User: Which surface of staphylococcal immunodominant antigen B does this nanobody cover?

Target: MKKVIAATGVTLTLALSASVLPANNDAGNEAHAATQPYYNYTGYTANDSSFFVDPNFVRAVKYHNVTFNGYKIQGQHQAVPNSTKNIQVYDQLIAINKETNNAVSASFPINQGQISREAIENAYGTDYEFASEKNSKDTGMMTYEFDGSTVNIEIYHNMADSATIT

Starting nanobody: EVQLLESGGGEVQPGGSLRLSCAASGFTYGVGHMSWYRQAPGKQREWVSVIFFMGRAGYAESVKGRFTISRDNAKNTLYLQMSSLRAEDTAVYYCAKFYVPSGGKAKYYWGQGTLVTVKP

Co-folded model of the target and the binder:
């Protein structure tokens, strides 16, 4: 069927199902591809946000190889003051370098009540910084710094509200 | 470069209403939670309200039911609708944004403030 091993198979699944189902990295095929983890997400994130804690997605984030709706997130080095614009694609805001048309980041809602802080810790680990405005312990921003990637998760009463992958 | 600019302050009678705005510019992306703080004369700056990307909001107990925070992500603009104003609401109101700068870590950025005076 497809010689493009992981990306195209998942795309067919999305075309047959509601856009809320994420593109699936074929975790079983990562060794078959002999390549780096990747994740190609299409559609809305707020209807079903389970992709955010999927091990395949987390690995792709850590490897800096995530695409949202055709925009590969290329990170902070693409951010150029006054040369960046925001575009809305589905329910996400994609920050774009205007000179290169490369994406800096994707910011997206998380389905309210779907993903707890504990679930994030289980998926991403406990090595994060937490910043809050009122010394709150359950409401604020979780920040993960991976090699080449930053994940910011806004937390409200220990539940994820939204996230940014940079 | 990065700028938060508040507007909409002024004088109002007790029980009156005002709407504050905060225009954000120079940020390389428009997301991250945003907040209002205020500082009354002779007092420390205190938190008033916060709003997250999806519109979930939090309020200080002293303003609950009287103030409404909102945001327009496409315009990168924050609002505070204040009603049933009281003398103790007199303060300079500051906009703040939690933001990850290029090559840096998340931190808060602040506007210059807008004065709200509730006349006795």
């Amino acid at each position: 069927m497809k010689k493009v091993i992981a990306a195209t198979g998942v795309t067919l699944t999305l075309a047959l199902s509601a856009s809320v189902l994420p593109a699936n990295n074929d975790a079983g095929n990562e060794a078959h591809a002999a390549t780096q983890p990747y994740y190609n997400y299409t559609g809305y994130t707020a209807n079903d946000s389970s992709f955010f804690v999927d091990p395949n997605f987390v690995r792709a984030v850590k490897y800096h190889n995530v695409t949202f709706n055709g925009y590969k997130i290329q990170g902070q080095h693409q951010a150029v003051p006054n040369s960046t614009k925001n575009i809305q694609v589905y329910d996400q805001l994609i920050a774009i370098n205007k000179e290169t048309n490369n994406a800096v980041s994707a910011s997206f809602p998380i389905n309210q009540g779907q993903i707890s802080r504990e679930a994030i810790e289980n998926a991403y680990g406990t090595d994060y910084e937490f910043a809050s405005e009122k010394n709150s312990k359950d409401t604020g921003m979780m920040t993960y710094e991976f090699d080449g990637s930053t994940v910011n998760i806004e937390i409200y009463h220990n539940m994820a509200d939204s996230a940014t992958i940079t | 470069e990065v700028q938060l600019l508040e507007s909409g302050g002024g004088e109002v009678q007790p029980g009156g209403s005002l709407r504050l705005s905060c225009a954000a510019s120079g940020f390389t992306y428009g997301v991250g939670h945003m907040s209002w703080y205020r500082q009354a004369p002779g007092k420390q700056r205190e938190w008033v309200s916060v709003i997250f990307f999806m519109g979930r909001a939090g309020y200080a107990e002293s303003v609950k039911g009287r103030f409404t925070i909102s945001r327009d992500n496409a315009k990168n603009t924050l609002y505070l609708q204040m009603s049933s104003l009281r003398a103790e609401d007199t303060a300079v109101y500051y906009c703040a944004k939690f933001y990850v700068p290029s090559g840096g870590k998340a931190k808060y950025y602040w506007g210059q403030g807008t004065l709200v005076t509730v006349k006795p």

Model: It covers a face built mostly of strands, with adjoining loops, where acidic and small polar side chains surround a few hydrophobic ones. All structures and binding effects here come from evaluating computer-modelled interfaces, not from measurement. Numbering is sequential along each chain rather than by an antibody scheme.

User: What does Gly32Ala do in the binder's CDR1?

Model: Gly32 only grazes target Glu154. The swap is predicted to be neutral, so the starting design remains the baseline. Alanine also brushes target Met141, and binder Tyr108 gains a hydrogen bond to target Glu133. The methyl group seems to fit without adding much.

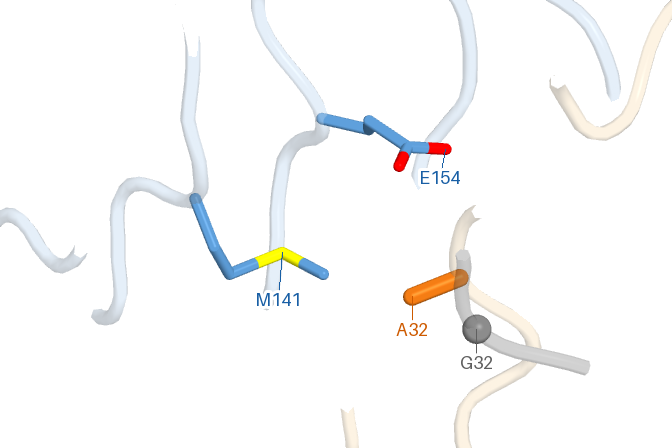
Gly32Ala beside target Met141 and Glu154, with the old side chain gray, the new one orange and target residues blue. In every panel, a dashed line is a polar contact in that particular model; the discussion ignores those that don't recur across predictions.

User: What about Thr28Glu, Tyr29Phe and Arg56His together?

Model: Thr28 skims target Thr84, Asn86 and Ala95, and Tyr29 rests on that asparagine. Arg56 meets target Gln112 and Tyr156 and forms a salt bridge with Asp161. This candidate is predicted to bind far worse. It has no reliable pose, so contacts cannot single out a cause.

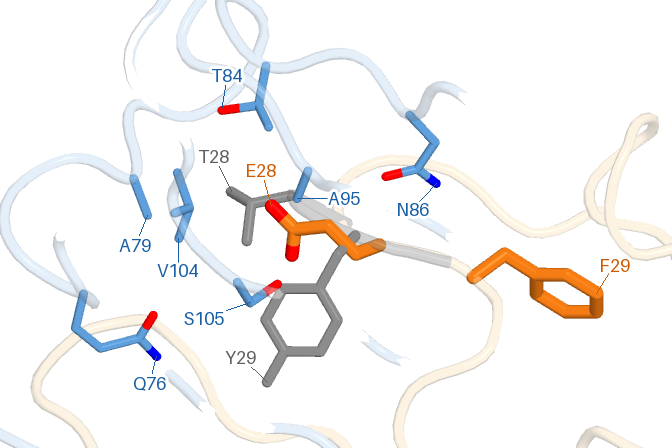
Thr28Glu and Tyr29Phe overlaid on the earlier pose, near target Thr84, Asn86 and Ala95.

User: And Thr28Glu alone?

Model: Replacing that threonine, with its light contacts to target Thr84, Asn86 and Ala95, is expected to reduce affinity. The pose is again uncertain. A longer, charged side chain may suit this spot poorly, which could explain part of the previous loss.

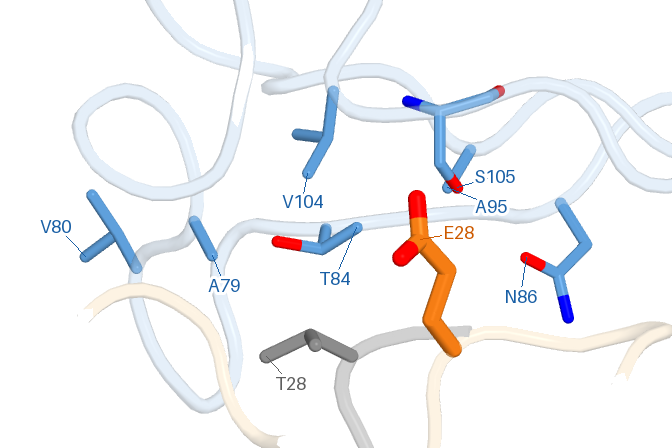
Thr28Glu overlaid on the earlier pose, near target Thr84, Asn86 and Val104.

User: How does Val31Leu fare?

Model: Val31, in CDR1, lightly touches target Ser107 and Thr164. Predicted affinity is lower. Leucine keeps no consistent contact, perhaps because its larger branched end fits this polar patch badly.

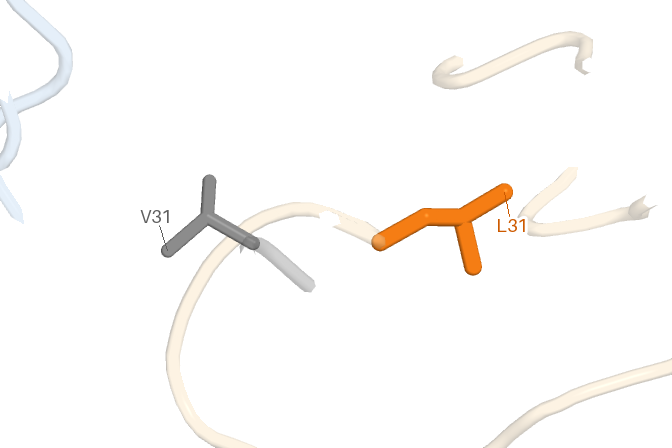
Val31Leu, with the old binder overlaid on the new pose and no target residue close enough to draw.

User: What happens with Thr28Ser, Ala57Val and Ser102Pro?

Model: Thr28 skims target Thr84, Asn86 and Ala95, Ala57 in CDR2 has no regular partner, and Ser102 in CDR3 grazes target Gln76. The combination is predicted to be deleterious. Ser28 brushes only target Asn86, Val57 stays unengaged and Pro102 still grazes Gln76, while binder Trp110 gains contact with target Glu133. These small changes do not explain the loss.

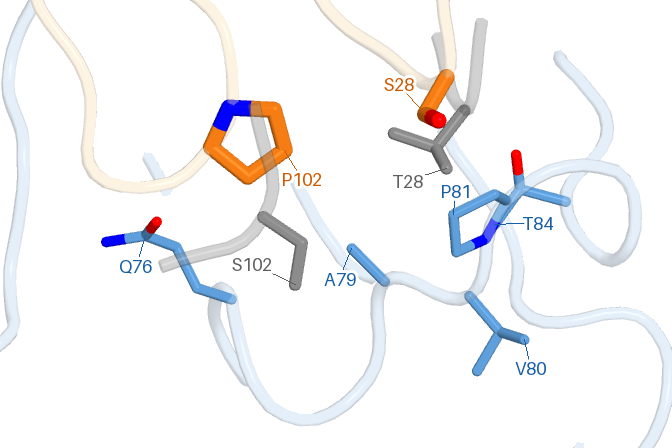
Thr28Ser and Ser102Pro with target Gln76, Ala79 and Thr84.

User: What does Ser35Met do?

Model: Ser35, in CDR1, makes no persistent target contact. Methionine is predicted to be tolerated, leaving the baseline unchanged. It just reaches target Glu133. Binder Tyr29 gains contact with target Thr164 while binder Lys105 loses its salt bridge to target Glu129, changes that may offset each other.

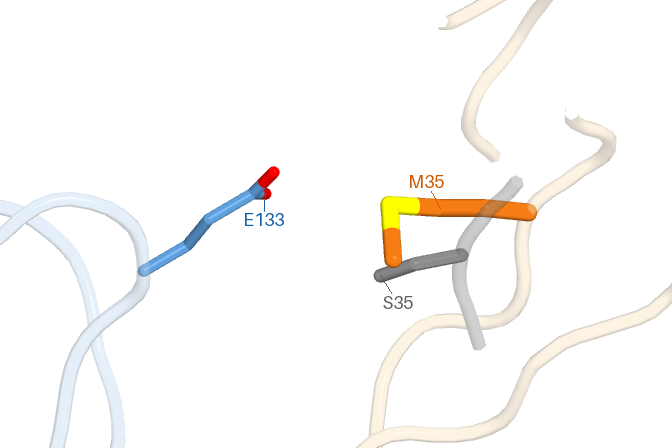
Ser35Met beside target Glu133.

User: And Ser35His?

Model: Replacing the same unengaged serine with histidine is predicted to be severely damaging. No dependable pose emerges. Possibly a rigid ring cannot fit where flexible methionine can.

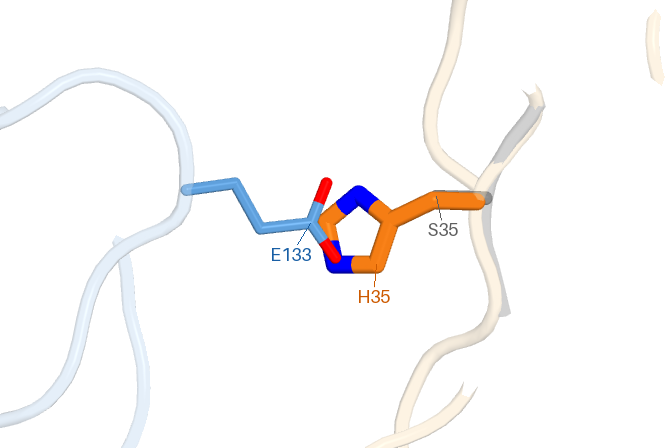
Ser35His overlaid on the earlier pose, beside target Glu133.

User: What about Ala106Leu in CDR3?

Model: Ala106 has no stable partner on the target. This candidate is predicted to bind better and becomes the baseline. Leucine lies against target Glu129 and Ala131, with a backbone hydrogen bond to Glu129, so its extra reach probably covers unused surface. Elsewhere, binder Val31, His33 and Val50 gain contacts with target Glu154, Gly140 and Glu133, respectively, while binder Phe53 and Arg56 lose some packing.

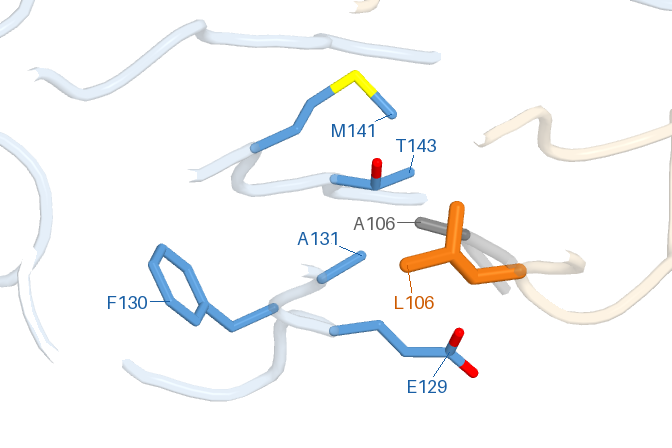
Ala106Leu near target Glu129, Ala131 and Met141, with the old binder overlaid on the new pose.

User: How does Gly30Glu compare with that baseline?

Model: Gly30, in CDR1, brushes target Ser107. Predicted affinity is much lower. Glutamate only grazes target Asn86, to which binder Ala74 loses its backbone hydrogen bond. Binder Val100 also loses packing against target Thr143, although binder Arg56 regains target Gln112. The added bulk and charge may disturb how the loop sits.

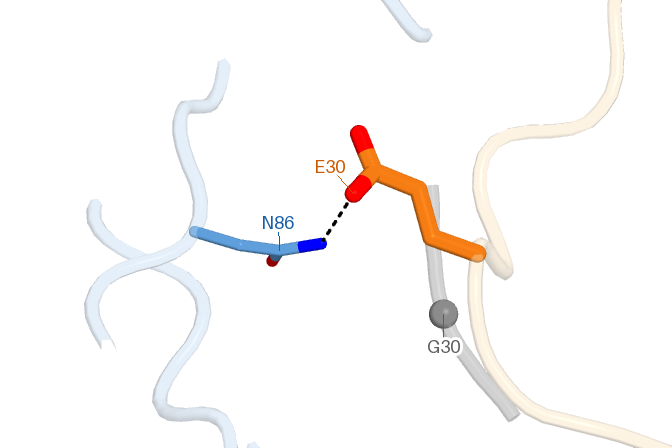
Gly30Glu near target Asn86, with the old binder overlaid on the new pose.

User: What about Ser35Met, Pro101Leu and Leu106Phe?

Model: In this baseline Ser35 hydrogen-bonds to target Glu133, Pro101 has no lasting contact, and Leu106 engages target Glu129 and Ala131. Together the swaps are expected to reduce affinity sharply, and the pose is unresolved. Methionine, though tolerated earlier, would now remove a bonding hydroxyl, but either CDR3 swap could also be responsible.

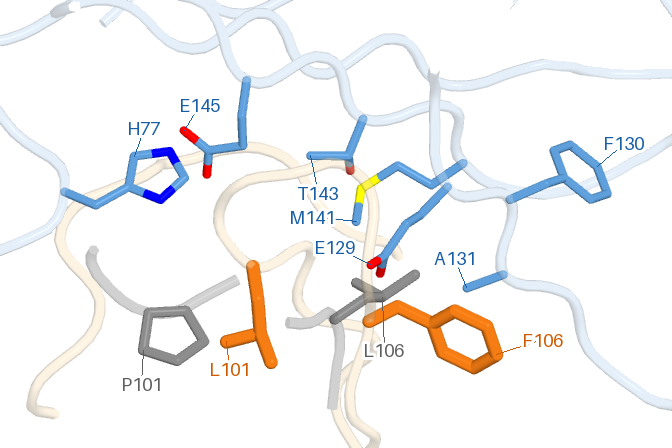
Leu106Phe and Pro101Leu overlaid on the earlier pose, near target Glu129, Ala131 and Thr143.

User: What does Val31Gln do?

Model: Val31 now sits against target Ser107, Asn152, Glu154, Ala163 and Thr164, with a backbone hydrogen bond to Thr164. The swap is predicted to be beneficial and joins the baseline. Glutamine rests on target Asn152, and binder Trp47 gains contact with target Glu133. An amide may suit this polar patch better than valine or leucine, though the reduced contacts at this position do not themselves explain the gain.

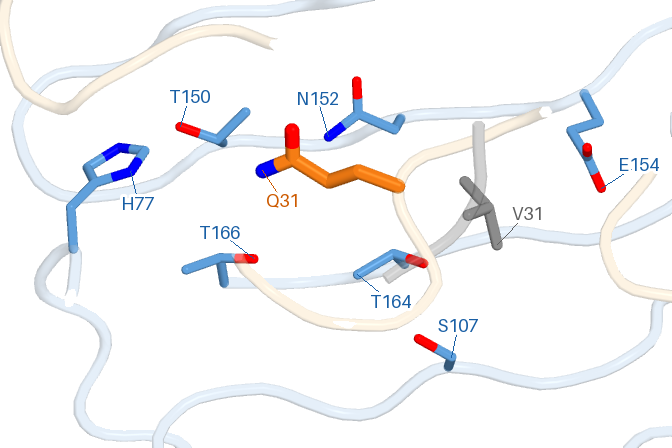
Val31Gln among target Ser107, Asn152, Glu154 and Thr164.

User: And Gly30Ser, Arg56His and Val100Leu together?

Model: Gly30 makes a backbone hydrogen bond to target Thr164, Arg56 contacts target Tyr156 and pairs with Asp161, and Val100 skims target Thr143 and Glu145. The set is expected to enhance affinity, and all three swaps carry forward.

Ser30 grazes target Leu93. His56 keeps the Tyr156 contact and hydrogen-bonds to Asp161, while Leu100 settles against target Thr143, Glu145 and Thr150. In CDR1, Gly26, Thr28 and Tyr29 gain contacts with target Asn82, Val104 and Asn152, respectively, though binder Trp47 and Phe52 lose some packing. Leucine covering the threonine methyl groups plausibly helps, but this candidate cannot separate the swaps.

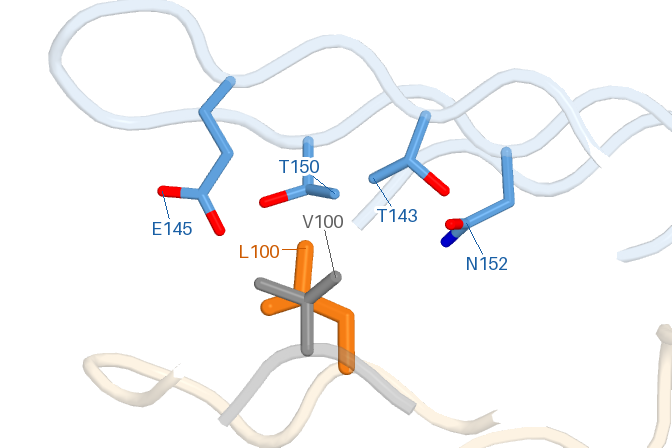
Val100Leu with target Thr143, Glu145 and Thr150.

User: What if Ser30Gly restores the glycine?

Model: Ser30 has only its faint contact with target Leu93. The reversal is predicted to bind worse, so serine stays. Glycine recovers the backbone hydrogen bond to target Thr164, so contacts do not explain the result. Serine may steady the loop without glutamate's bulk or charge.

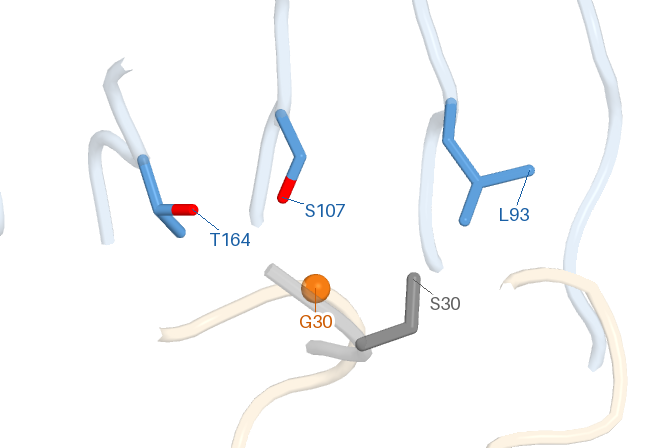
Ser30Gly near target Leu93, Ser107 and Thr164.

User: How do Thr28Val, Ser35Lys and Phe52Val fare?

Model: Thr28 lies against target Gln76 and Val104, with a backbone hydrogen bond to Ser105. Ser35 bonds to target Glu133, and Phe52 in CDR2 covers target Thr139 and Glu154. The candidate is predicted to be strongly deleterious and cannot be placed reliably. Losing the hydroxyls, losing the ring or crowding position 35 could each contribute.

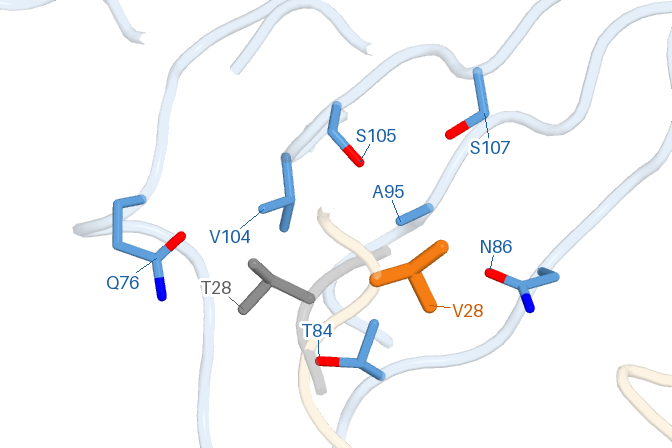
Thr28Val overlaid on the earlier pose, near target Gln76, Val104 and Ser105.

User: What about Tyr29Arg, Phe52Ala and Leu106Ile?

Model: Tyr29 hydrogen-bonds to target Asn152 and leans on it and Thr164. Phe52 covers target Thr139 and Glu154, and Leu106 meets target Glu129. Predicted affinity is far lower, with no trustworthy pose. Removing aromatic surface is a plausible cause, but no swap is isolated.

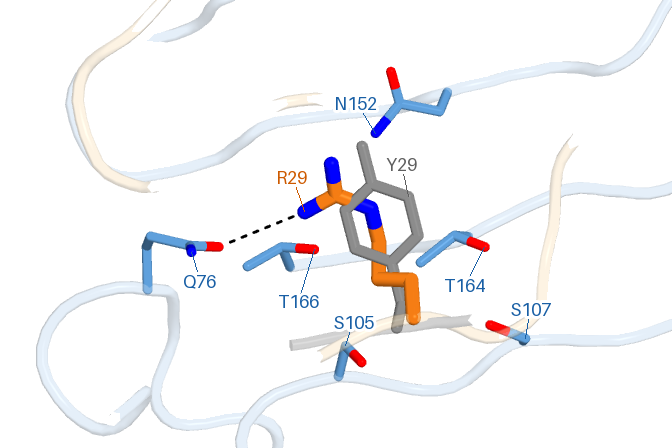
Tyr29Arg overlaid on the earlier pose, near target Asn152, Thr164 and Thr166.

User: And Phe98Ile, Leu100His and Leu106Tyr, all in CDR3?

Model: Phe98 touches target Ala131, Leu100 spans target Thr143, Glu145 and Thr150, and Leu106 meets target Glu129. The combination is predicted to be neutral, so the baseline stands.

Ile98 contacts target Ala131 and Met141, His100 hydrogen-bonds to target Glu129 and Glu145, and Tyr106 spreads more widely, bonding to target Thr143 and Asn152. Binder Gln31, His33 and Val50 lose some packing. The new hydrogen bonds may only repay those losses and the cost of stripping water from polar groups.

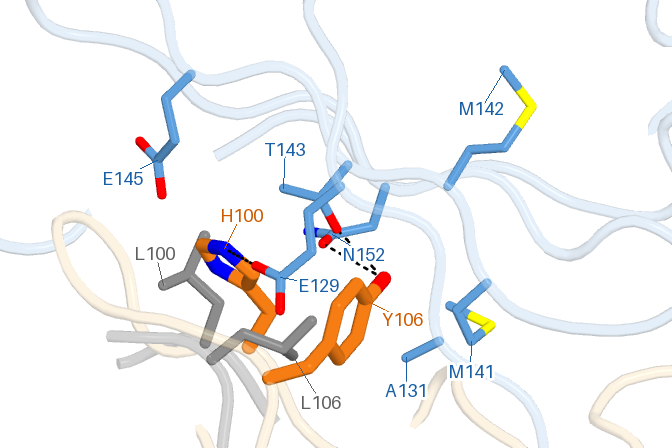
Leu106Tyr and Leu100His with target Glu129, Thr143, Glu145 and Asn152.

User: What does Met54Phe do in CDR2?

Model: Met54 nestles against target Pro109, Asp161 and Ser162. The swap is predicted to be highly damaging. Phenylalanine contacts target Ser107, Phe108, Pro109 and Ser162, but the pose shifts. Binder Gly26 loses its backbone bond to target Asn82, and binder Thr28 loses its hold on target Val104 and Ser105. The rigid ring seems to find room at CDR1's expense.

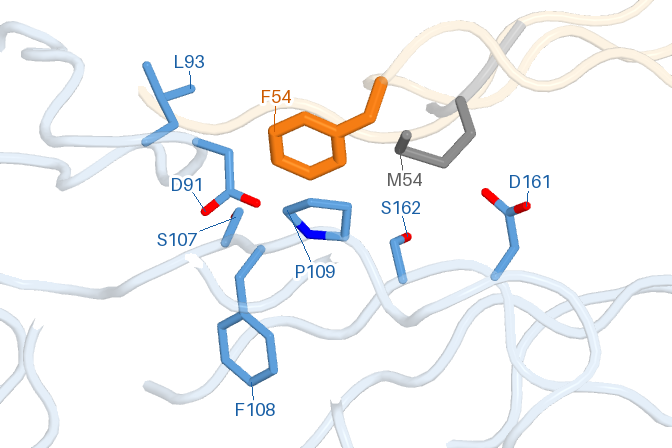
Met54Phe among target Phe108, Pro109, Asp161 and Ser162.

User: Which design comes out best, and what does this target want?

Model: The best carries Gly30Ser, Val31Gln, Arg56His, Val100Leu and Ala106Leu. It is predicted to bind far better than the start, with a confidently modelled interface.

Final nanobody: EVQLLESGGGEVQPGGSLRLSCAASGFTYSQGHMSWYRQAPGKQREWVSVIFFMGHAGYAESVKGRFTISRDNAKNTLYLQMSSLRAEDTAVYYCAKFYLPSGGKLKYYWGQGTLVTVKP

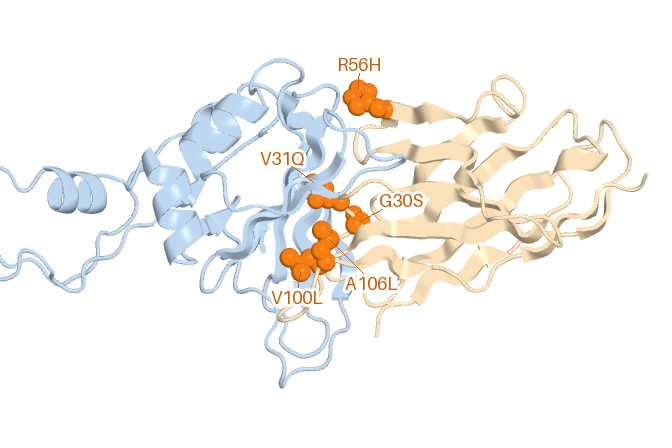
The final complex, with the target pale blue, the binder pale orange and side chains that differ from the start as orange spheres.

In CDR1, the predictions favor uncharged polar side chains: threonine at 28, serine at 30 and glutamine at 31. In the final model, Gln31 hydrogen-bonds to target Asn152, Ser162 and Thr164, while binder Ser35, Tyr37 and Tyr108 all bond to target Glu133.

In CDR2, they favor flexible methionine at 54 and accommodate histidine at 56 beside target Asp161. Binder Phe52, like Tyr29, looks worth keeping, although both change only alongside other swaps. In CDR3, they favor side chains long enough to reach the strands: Leu106 at target Glu129 and, less certainly, Leu100 over target Thr143 and Thr150. Tyrosine and histidine at those respective positions are tolerated together with Ile98.

The predictions disfavor glutamate at binder positions 28 and 30, leucine at 31, histidine at 35 and phenylalanine at 54. Extra local contacts do not ensure higher predicted affinity, especially when other parts of the binder lose theirs.